The target was the protein EMBRYO DEFECTIVE 1674-like from Solanoideae.

Target sequence: MAEANSFTLSSSFLKQVYLYDWWLIKADIGDGSKRLGVGGFTAKERPDGRVFHSTTIAKRRDTTTLVTVDGITILLSGFINRCRTLQNGFSSEVLKLF

Starting nanobody, numbered sequentially along the chain: QVQLVESGGGSVQAGGSLRLSCAASGYTGSIYALGWFRQAPGKEREGVAALDPLDGKTYYADSVKGRFTVSLDNAKNTVYLQMNSLKPEDTALYYCAADTRGRGPGLSPSDYNYWGQGTQVTVSA

In silico complex, binder last:
Amino acid sequence: MAEANSFTLSSSFLKQVYLYDWWLIKADIGDGSKRLGVGGFTAKERPDGRVFHSTTIAKRRDTTTLVTVDGITILLSGFINRCRTLQNGFSSEVLKLF
Amino acid sequence: QVQLVESGGGSVQAGGSLRLSCAASGYTGSIYALGWFRQAPGKEREGVAALDPLDGKTYYADSVKGRFTVSLDNAKNTVYLQMNSLKPEDTALYYCAADTRGRGPGLSPSDYNYWGQGTQVTVSA
Repeated sequence: MAEANSFTLSSSFLKQVYLYDWWLIKADIGDGSKRLGVGGFTAKERPDGRVFHSTTIAKRRDTTTLVTVDGITILLSGFINRCRTLQNGFSSEVLKLF
Repeated sequence: QVQLVESGGGSVQAGGSLRLSCAASGYTGSIYALGWFRQAPGKEREGVAALDPLDGKTYYADSVKGRFTVSLDNAKNTVYLQMNSLKPEDTALYYCAADTRGRGPGLSPSDYNYWGQGTQVTVSA
């Protein structure tokens, strides 16, 4: 098992994260409830860009830019992955917002 | 541009320990992988250790497993290489490397697109 305390250390190296082929996720907010988060691949090239899952989105700065509660700026590339977003339990109405 | 500045190199007798540091600065994007490499005179640069800042997982060359530990200090944007039980074969110029392209950690030089200047480690018998 990796050292558990290193999770907080990893965030300072992540400032702006580009996500490709991205989708919505339900992220924990620490009180048992779920809030909006985002997942996607961190590399443009396929087949295997790594998957990144955000913490809760704190705000949306523009159509392609989100900021997480832990201060990471997410830069979205391309259209939302509708299939993965719906599989994660989001309605088609939520897709209209993106 | 990412800037990587290594420090902590020096001379030590076999069996001794050193701690290398690499401070990262000058970037607005993200560093998706951090690595330590070394190059002895007349040899190819070889991967020593790597760390995935997304999940904290670490990777080591077989020659250093159990002796070297890579870690990071989030507050200082610094990655460390703790080198214990040093051997004369560990003598080399040690480089810090970073990947900003999102491919993830590895022990190949091609996995990284930014490099430090290096810090010398010399282990005497």

All structures and binding outcomes below came from computation, and none was measured.

The first design combined G29H+S30V in the binder's CDR1. Gly29 had formed backbone-to-backbone hydrogen bonds with target Lys15 and Gln16, while Ser30 had bonded to the same stretch of backbone and rested against Leu14. Predicted affinity was far lower than for the starting nanobody, which remained the reference. No reliable binding geometry emerged. Disrupted backbone pairing was a plausible cause, but neither substitution could be blamed individually.

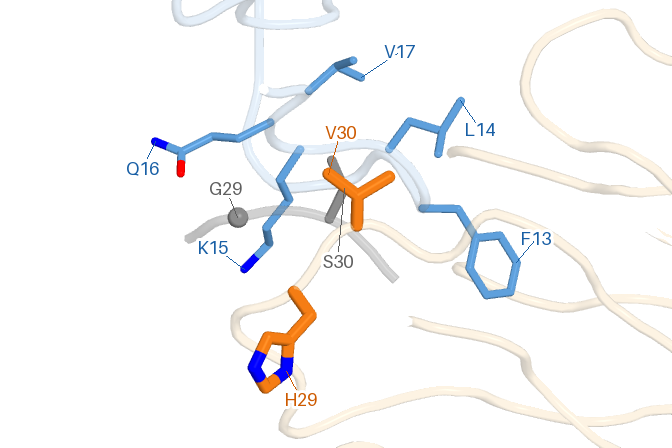
G29H+S30V near target Phe13, Leu14, Lys15, Gln16 and Val17, with old side chains in gray, new ones in orange and target residues in blue. Only one of the repeated predictions is pictured each time, with dashes for its possible hydrogen bonds; only those that persist from model to model count as bonds in the text.

L34F+D52V altered Leu34 in CDR1, which had touched target Phe13, and Asp52 in CDR2, which had formed a salt bridge with target Arg50. The calculation disfavored the pair and could not place the binder with confidence. Either the lost charge pairing or crowding around Phe13 may have contributed.

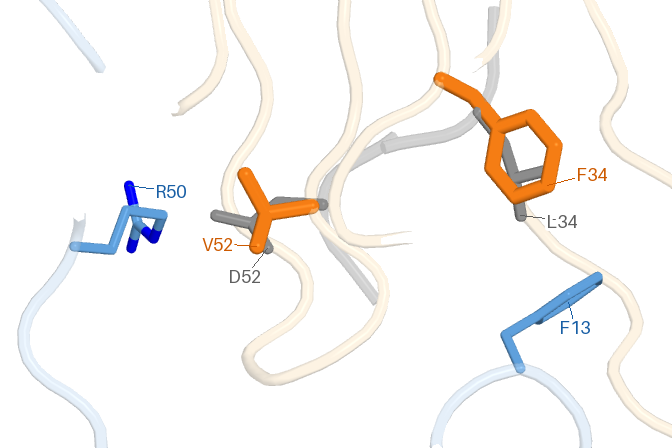
L34F+D52V with target Phe13 and Arg50.

D52P replaced only Asp52, the salt-bridge partner of target Arg50. Predicted affinity decreased, and the arrangement of the complex was again uncertain. Both designs lacking this carboxylate fared poorly, suggesting that the charge pair mattered, although proline could also have distorted CDR2.

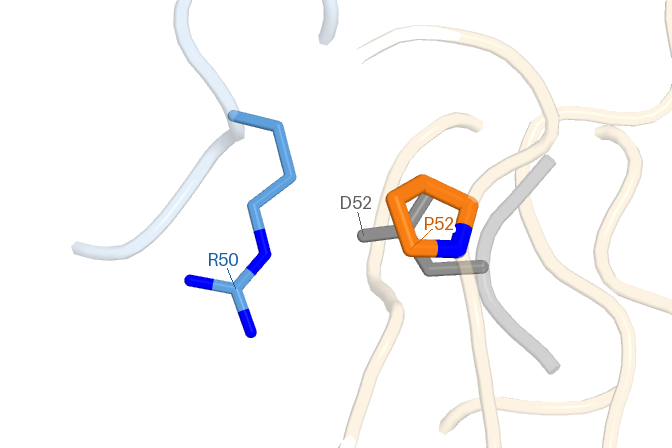
D52P beside target Arg50.

Y27M exchanged a CDR1 tyrosine that had lain against target Lys15 and hydrogen-bonded to it through its own backbone. The substitution was predicted to be harmful. No dependable contacts could be assigned, but a flexible methionine may have supported the lysine less well than a flat aromatic ring.

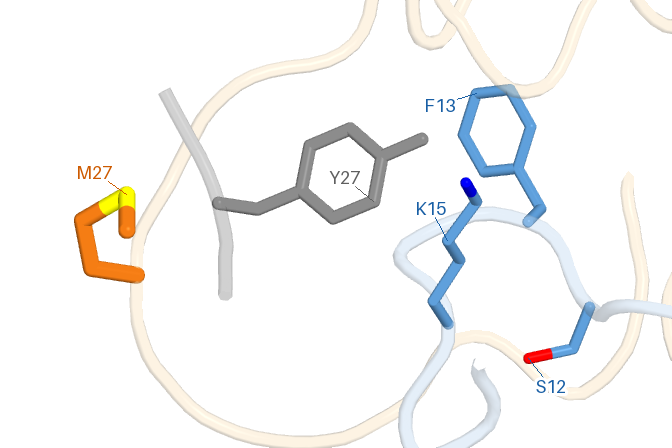
Y27M with target Ser12, Phe13 and Lys15.

I31L+Y32T changed adjacent CDR1 residues. Ile31 had both packed against target Phe13 and paired with its backbone, and Tyr32 had contacted target Leu14, Val17 and Thr42. Predicted affinity was essentially unchanged, and the pair was not retained. Leu31 preserved the Phe13 interactions, whereas Thr32 gave up the tyrosine's packing. The binder shifted, losing the bond from Gly29 to target Lys15, while the backbones of Thr32 and Arg103 bonded to target Arg50. These gains and losses may have balanced.

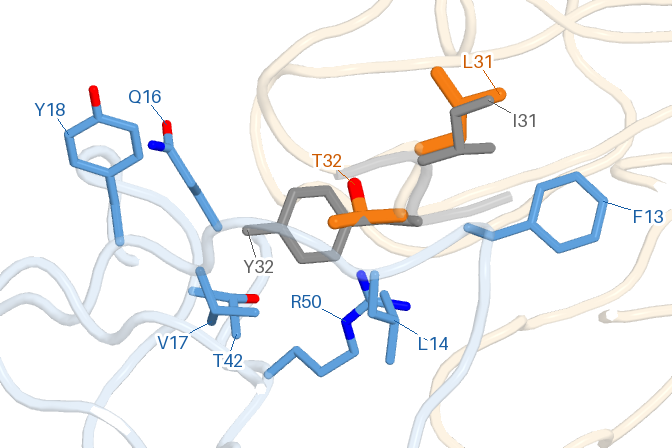
I31L+Y32T among target residues including Phe13, Leu14, Val17, Thr42 and Arg50.

In CDR3, G102S added a side chain where glycine had offered a backbone hydrogen bond to target Thr42. The calculation favored this design, and it became the reference. Ser102 both hydrogen-bonded to Thr42 and packed against it. A small hydroxyl-bearing residue probably suited this polar neighbor because it added contact with little bulk.

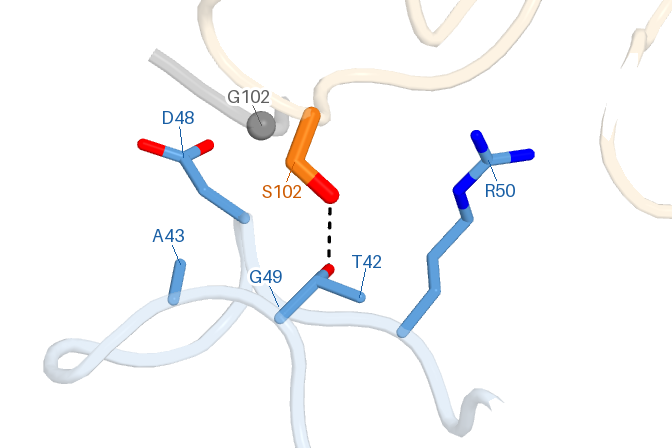
G102S with target Thr42, Ala43, Asp48, Gly49 and Arg50.

S102I then replaced that serine, the partner of target Thr42, with a branched hydrophobic residue. Predicted affinity decreased sharply, so Ser102 was kept. Ile102 touched target Ala43 instead of Thr42. The larger side chain, which cannot form hydrogen bonds, appeared poorly matched to the site.

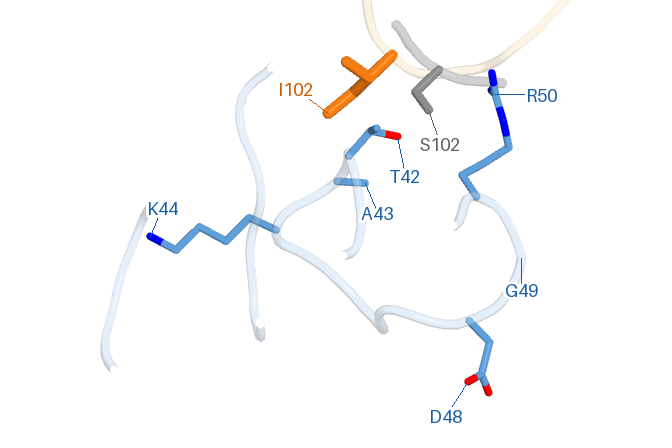
S102I near target Thr42, Ala43, Lys44, Asp48, Gly49 and Arg50.

K57R exchanged one basic residue for another at a CDR2 position that had no persistent contact with the target. Predicted affinity was higher, and K57R joined G102S in the reference. Arg57 made no lasting contact either, but in CDR3 Arg101 now touched target Asp48 and Arg103 touched target Pro47. The effect may have been indirect, as contacts at position 57 did not explain it.

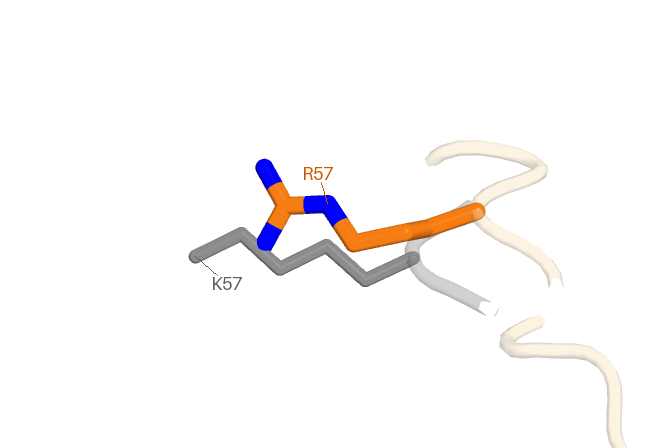
K57R, with no target residue close enough to be drawn.

Y27E placed an acidic residue in CDR1. In the current reference, Tyr27 had bonded to the backbone of target Ser12 in addition to its packing and backbone hydrogen bond with Lys15. By the model, the design was much less likely to bind, and it yielded no trustworthy complex. A negative charge near Lys15 did not compensate for the tyrosine. Together with Y27M, this suggested a need for the ring, its hydroxyl or both.

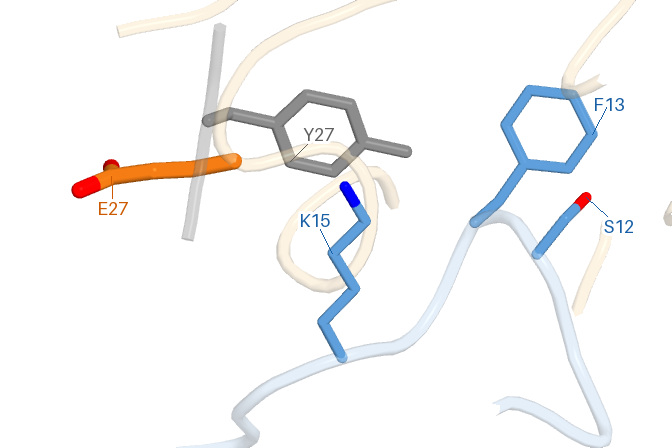
Y27E laid onto the earlier design's pose, with target Ser12, Phe13 and Lys15.

S102V returned to the CDR3 serine, which at this stage hydrogen-bonded to target Thr42 and had both backbone pairing and packing with Gly49. Predicted affinity was lower. Val102 lay against target Thr42, Ala43 and Asp48 without those hydrogen bonds. Elsewhere, binder Leu54 gained contact with target Arg50, but Arg101 and Arg103 lost their packing and framework Asn74 lost its backbone bond to target Ser12. As with isoleucine, nonpolar contact seemed a poor exchange for serine's polar interactions.

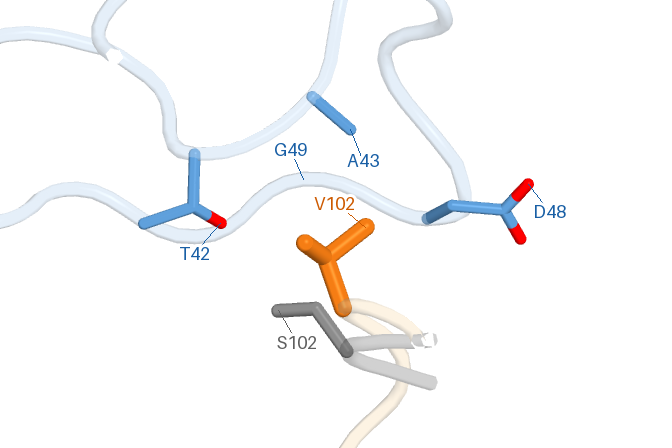
S102V with target Thr42, Ala43, Asp48 and Gly49, the old binder laid onto the new pose.

L54P altered a CDR2 leucine that had rested against target Leu14. The substitution was predicted to be harmless but offered no clear advantage and was not carried forward. Pro54 maintained the Leu14 contact, and binder Tyr27 gained packing with target Phe13. The proline ring apparently supplied enough nonpolar surface for this position.

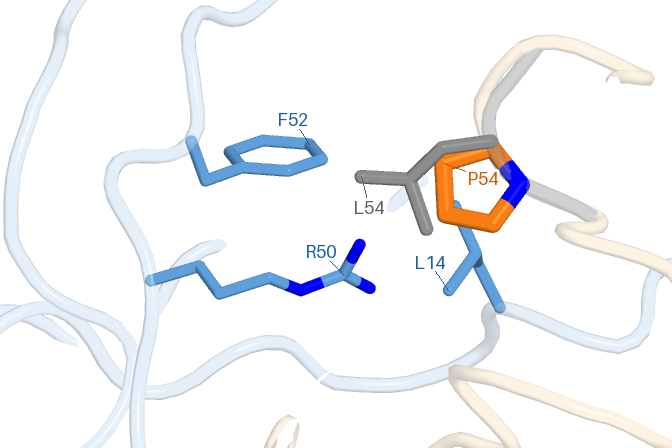
L54P with target Leu14, Arg50 and Phe52.

S30T added a methyl group to the CDR1 serine that had touched target Leu14 and bonded to the backbone of Lys15 and Gln16. The design was disfavored by the calculation. Thr30 kept all of these interactions, but binder Tyr32 lost contact with target Leu14, as did Arg103 with target Pro47. The extra branch may have disturbed neighboring packing even though the hydroxyl was preserved.

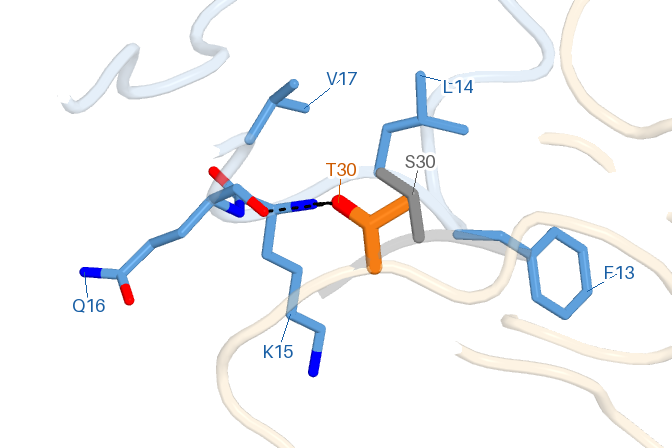
S30T alongside target Phe13, Leu14, Lys15, Gln16 and Val17.

G29P put proline in place of the glycine whose backbone had paired with target Lys15 and Gln16. Predicted affinity decreased greatly. Pro29 only grazed Gln16, binder Tyr27 lost its hydrogen bonds to target Ser12 and Lys15, and Arg103 no longer touched target Pro47. Proline lacks an amide hydrogen and restricts backbone angles, either of which could have prevented the pairing that glycine allowed.

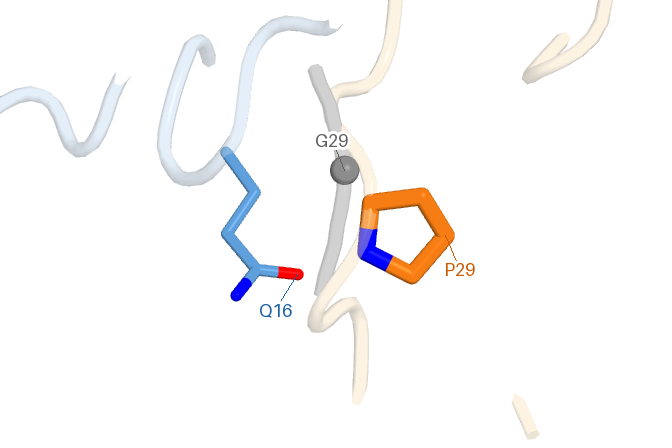
G29P beside target Gln16.

P53L+D55Y changed CDR2, where Pro53 had only marginal contact with target Phe13 and Asp55 had no stable partner on the target. Predicted affinity increased, and both substitutions entered the reference. Leu53 packed against Phe13, while Tyr55 lay against target Arg50 and hydrogen-bonded to the backbone of Val51. Binder Leu54 traded target Leu14 for Arg50, and Ser102 regained packing with target Thr42.

There were possible costs: Tyr32 lost a backbone bond to target Arg50, framework Leu72 left target Phe13, and Arg103 approached the similarly charged target Arg46. The added hydrophobic and aromatic contacts probably outweighed these, although neither substitution was tested alone.

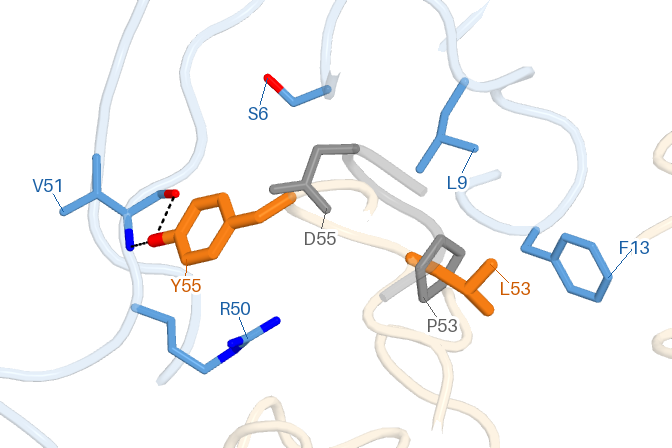
P53L+D55Y with target Ser6, Leu9, Phe13, Arg50 and Val51, the old binder laid onto the new pose.

S30E+Y32W enlarged Ser30, which had engaged target Leu14 and the backbone of Lys15 and Gln16, and Tyr32, which had touched target Leu14 and Thr42. The calculation strongly disfavored the pair. Glu30 reached target Val17 and the backbone of Tyr18, Trp32 covered Leu14, Val17, Thr42 and Phe52, and binder Leu72 returned to target Phe13. However, the backbone bonds of Tyr27 to target Lys15 and of Gly29 to Lys15 and Gln16 disappeared. Broader side-chain contact apparently could not replace this network, though the substitutions' separate roles were unresolved.

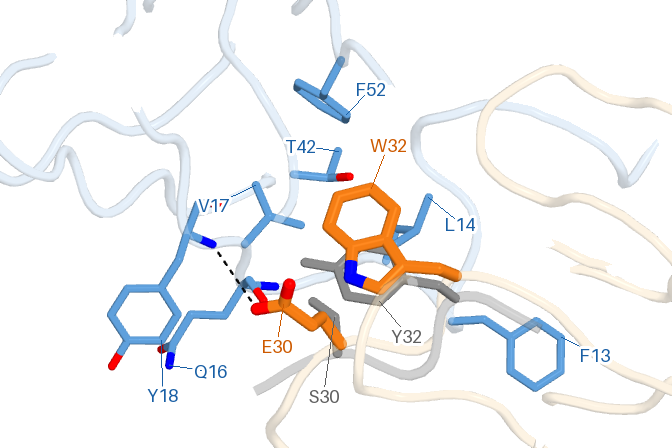
S30E+Y32W among target residues including Leu14, Val17, Tyr18, Thr42 and Phe52.

S30G removed the side chain that had touched target Leu14 and bonded to the Lys15 and Gln16 backbone. Predicted affinity was much lower. Gly30 made only faint contact with the target from Phe13 to Gln16, and the backbone bonds of binder Tyr27 and Gly29 were again lost. This suggested that the serine hydroxyl helped hold the surrounding loop in register with the target.

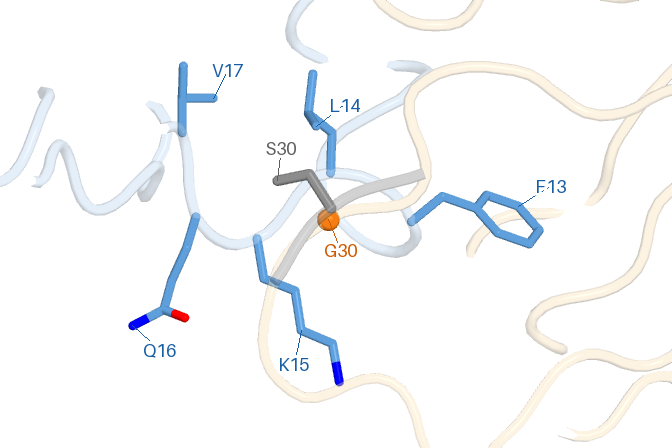
G30 in the S30G design, near target Phe13, Leu14, Lys15, Gln16 and Val17.

S30W introduced a large aromatic residue in place of the same serine, with its contacts to target Leu14, Lys15 and Gln16. By the model, this design was less likely to bind. Trp30 paired with the backbone of target Phe13, hydrogen-bonded to Gln16 and packed against Gln16, Val17, Tyr18 and Leu75. Binder Ala24 and Leu72 gained contact with target Phe13, as did Leu54 with target Leu14. However, Tyr27 lost its hold on target Lys15, and Asn74 its packing with target Ser10. The indole's new contacts may have only partly repaid the disturbance to CDR1.

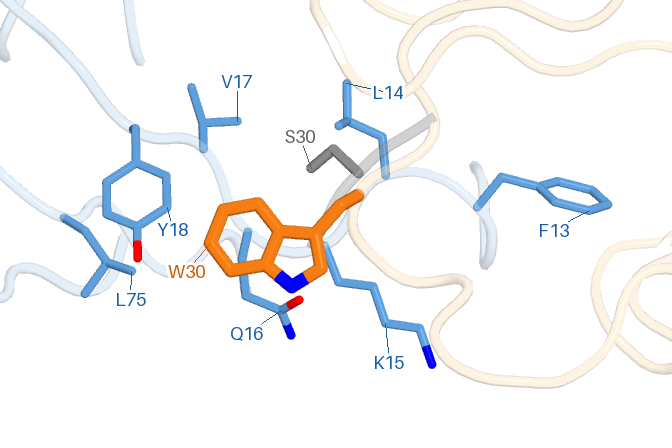
S30W with target Phe13 through Tyr18 and Leu75.

The best design overall carried P53L+D55Y+K57R+G102S. Its predicted affinity was far higher than that of the starting nanobody, and its interface was modelled with moderate confidence.

Final sequence: QVQLVESGGGSVQAGGSLRLSCAASGYTGSIYALGWFRQAPGKEREGVAALDLLYGRTYYADSVKGRFTVSLDNAKNTVYLQMNSLKPEDTALYYCAADTRSRGPGLSPSDYNYWGQGTQVTVSA

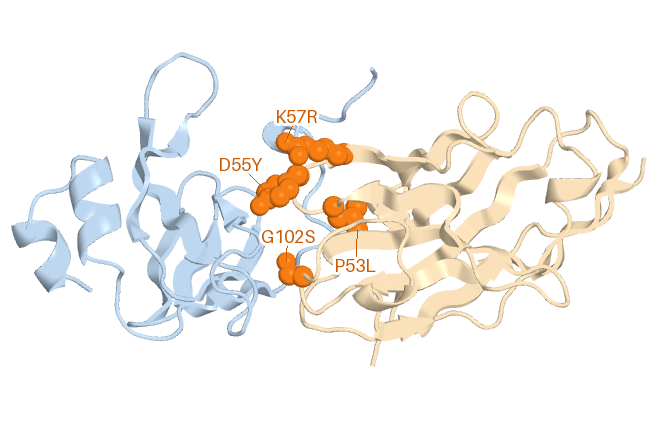
The whole final complex, with the target in pale blue, the binder in pale orange and the side chains that differ from the start as orange spheres.

Taken together, the predictions favored a binder whose CDR1 paired with the target backbone from Phe13 to Gln16. This arrangement was best served by an aromatic Tyr27 against target Lys15, a flexible Gly29 and the small, unbranched, hydroxyl-bearing Ser30. Target Phe13 was surrounded largely by hydrophobic binder residues, including Ile31, Leu34, Leu53 and framework Val79, while framework Asn74 and Asn77 hydrogen-bonded to the adjacent target Ser12. Near target Arg50, the calculation favored an acidic Asp52, along with an aromatic Tyr55 introduced together with Leu53. Beside target Thr42 it favored a small polar Ser102, and it preferred arginine to lysine at binder position 57 for reasons that remained unclear. L54P and I31L+Y32T were tolerated without gain. The predictions argued against removing the charge at position 52, placing branched hydrophobic residues at 102, and replacing Tyr27, Gly29 or Ser30, even when a larger side chain touched more of the target.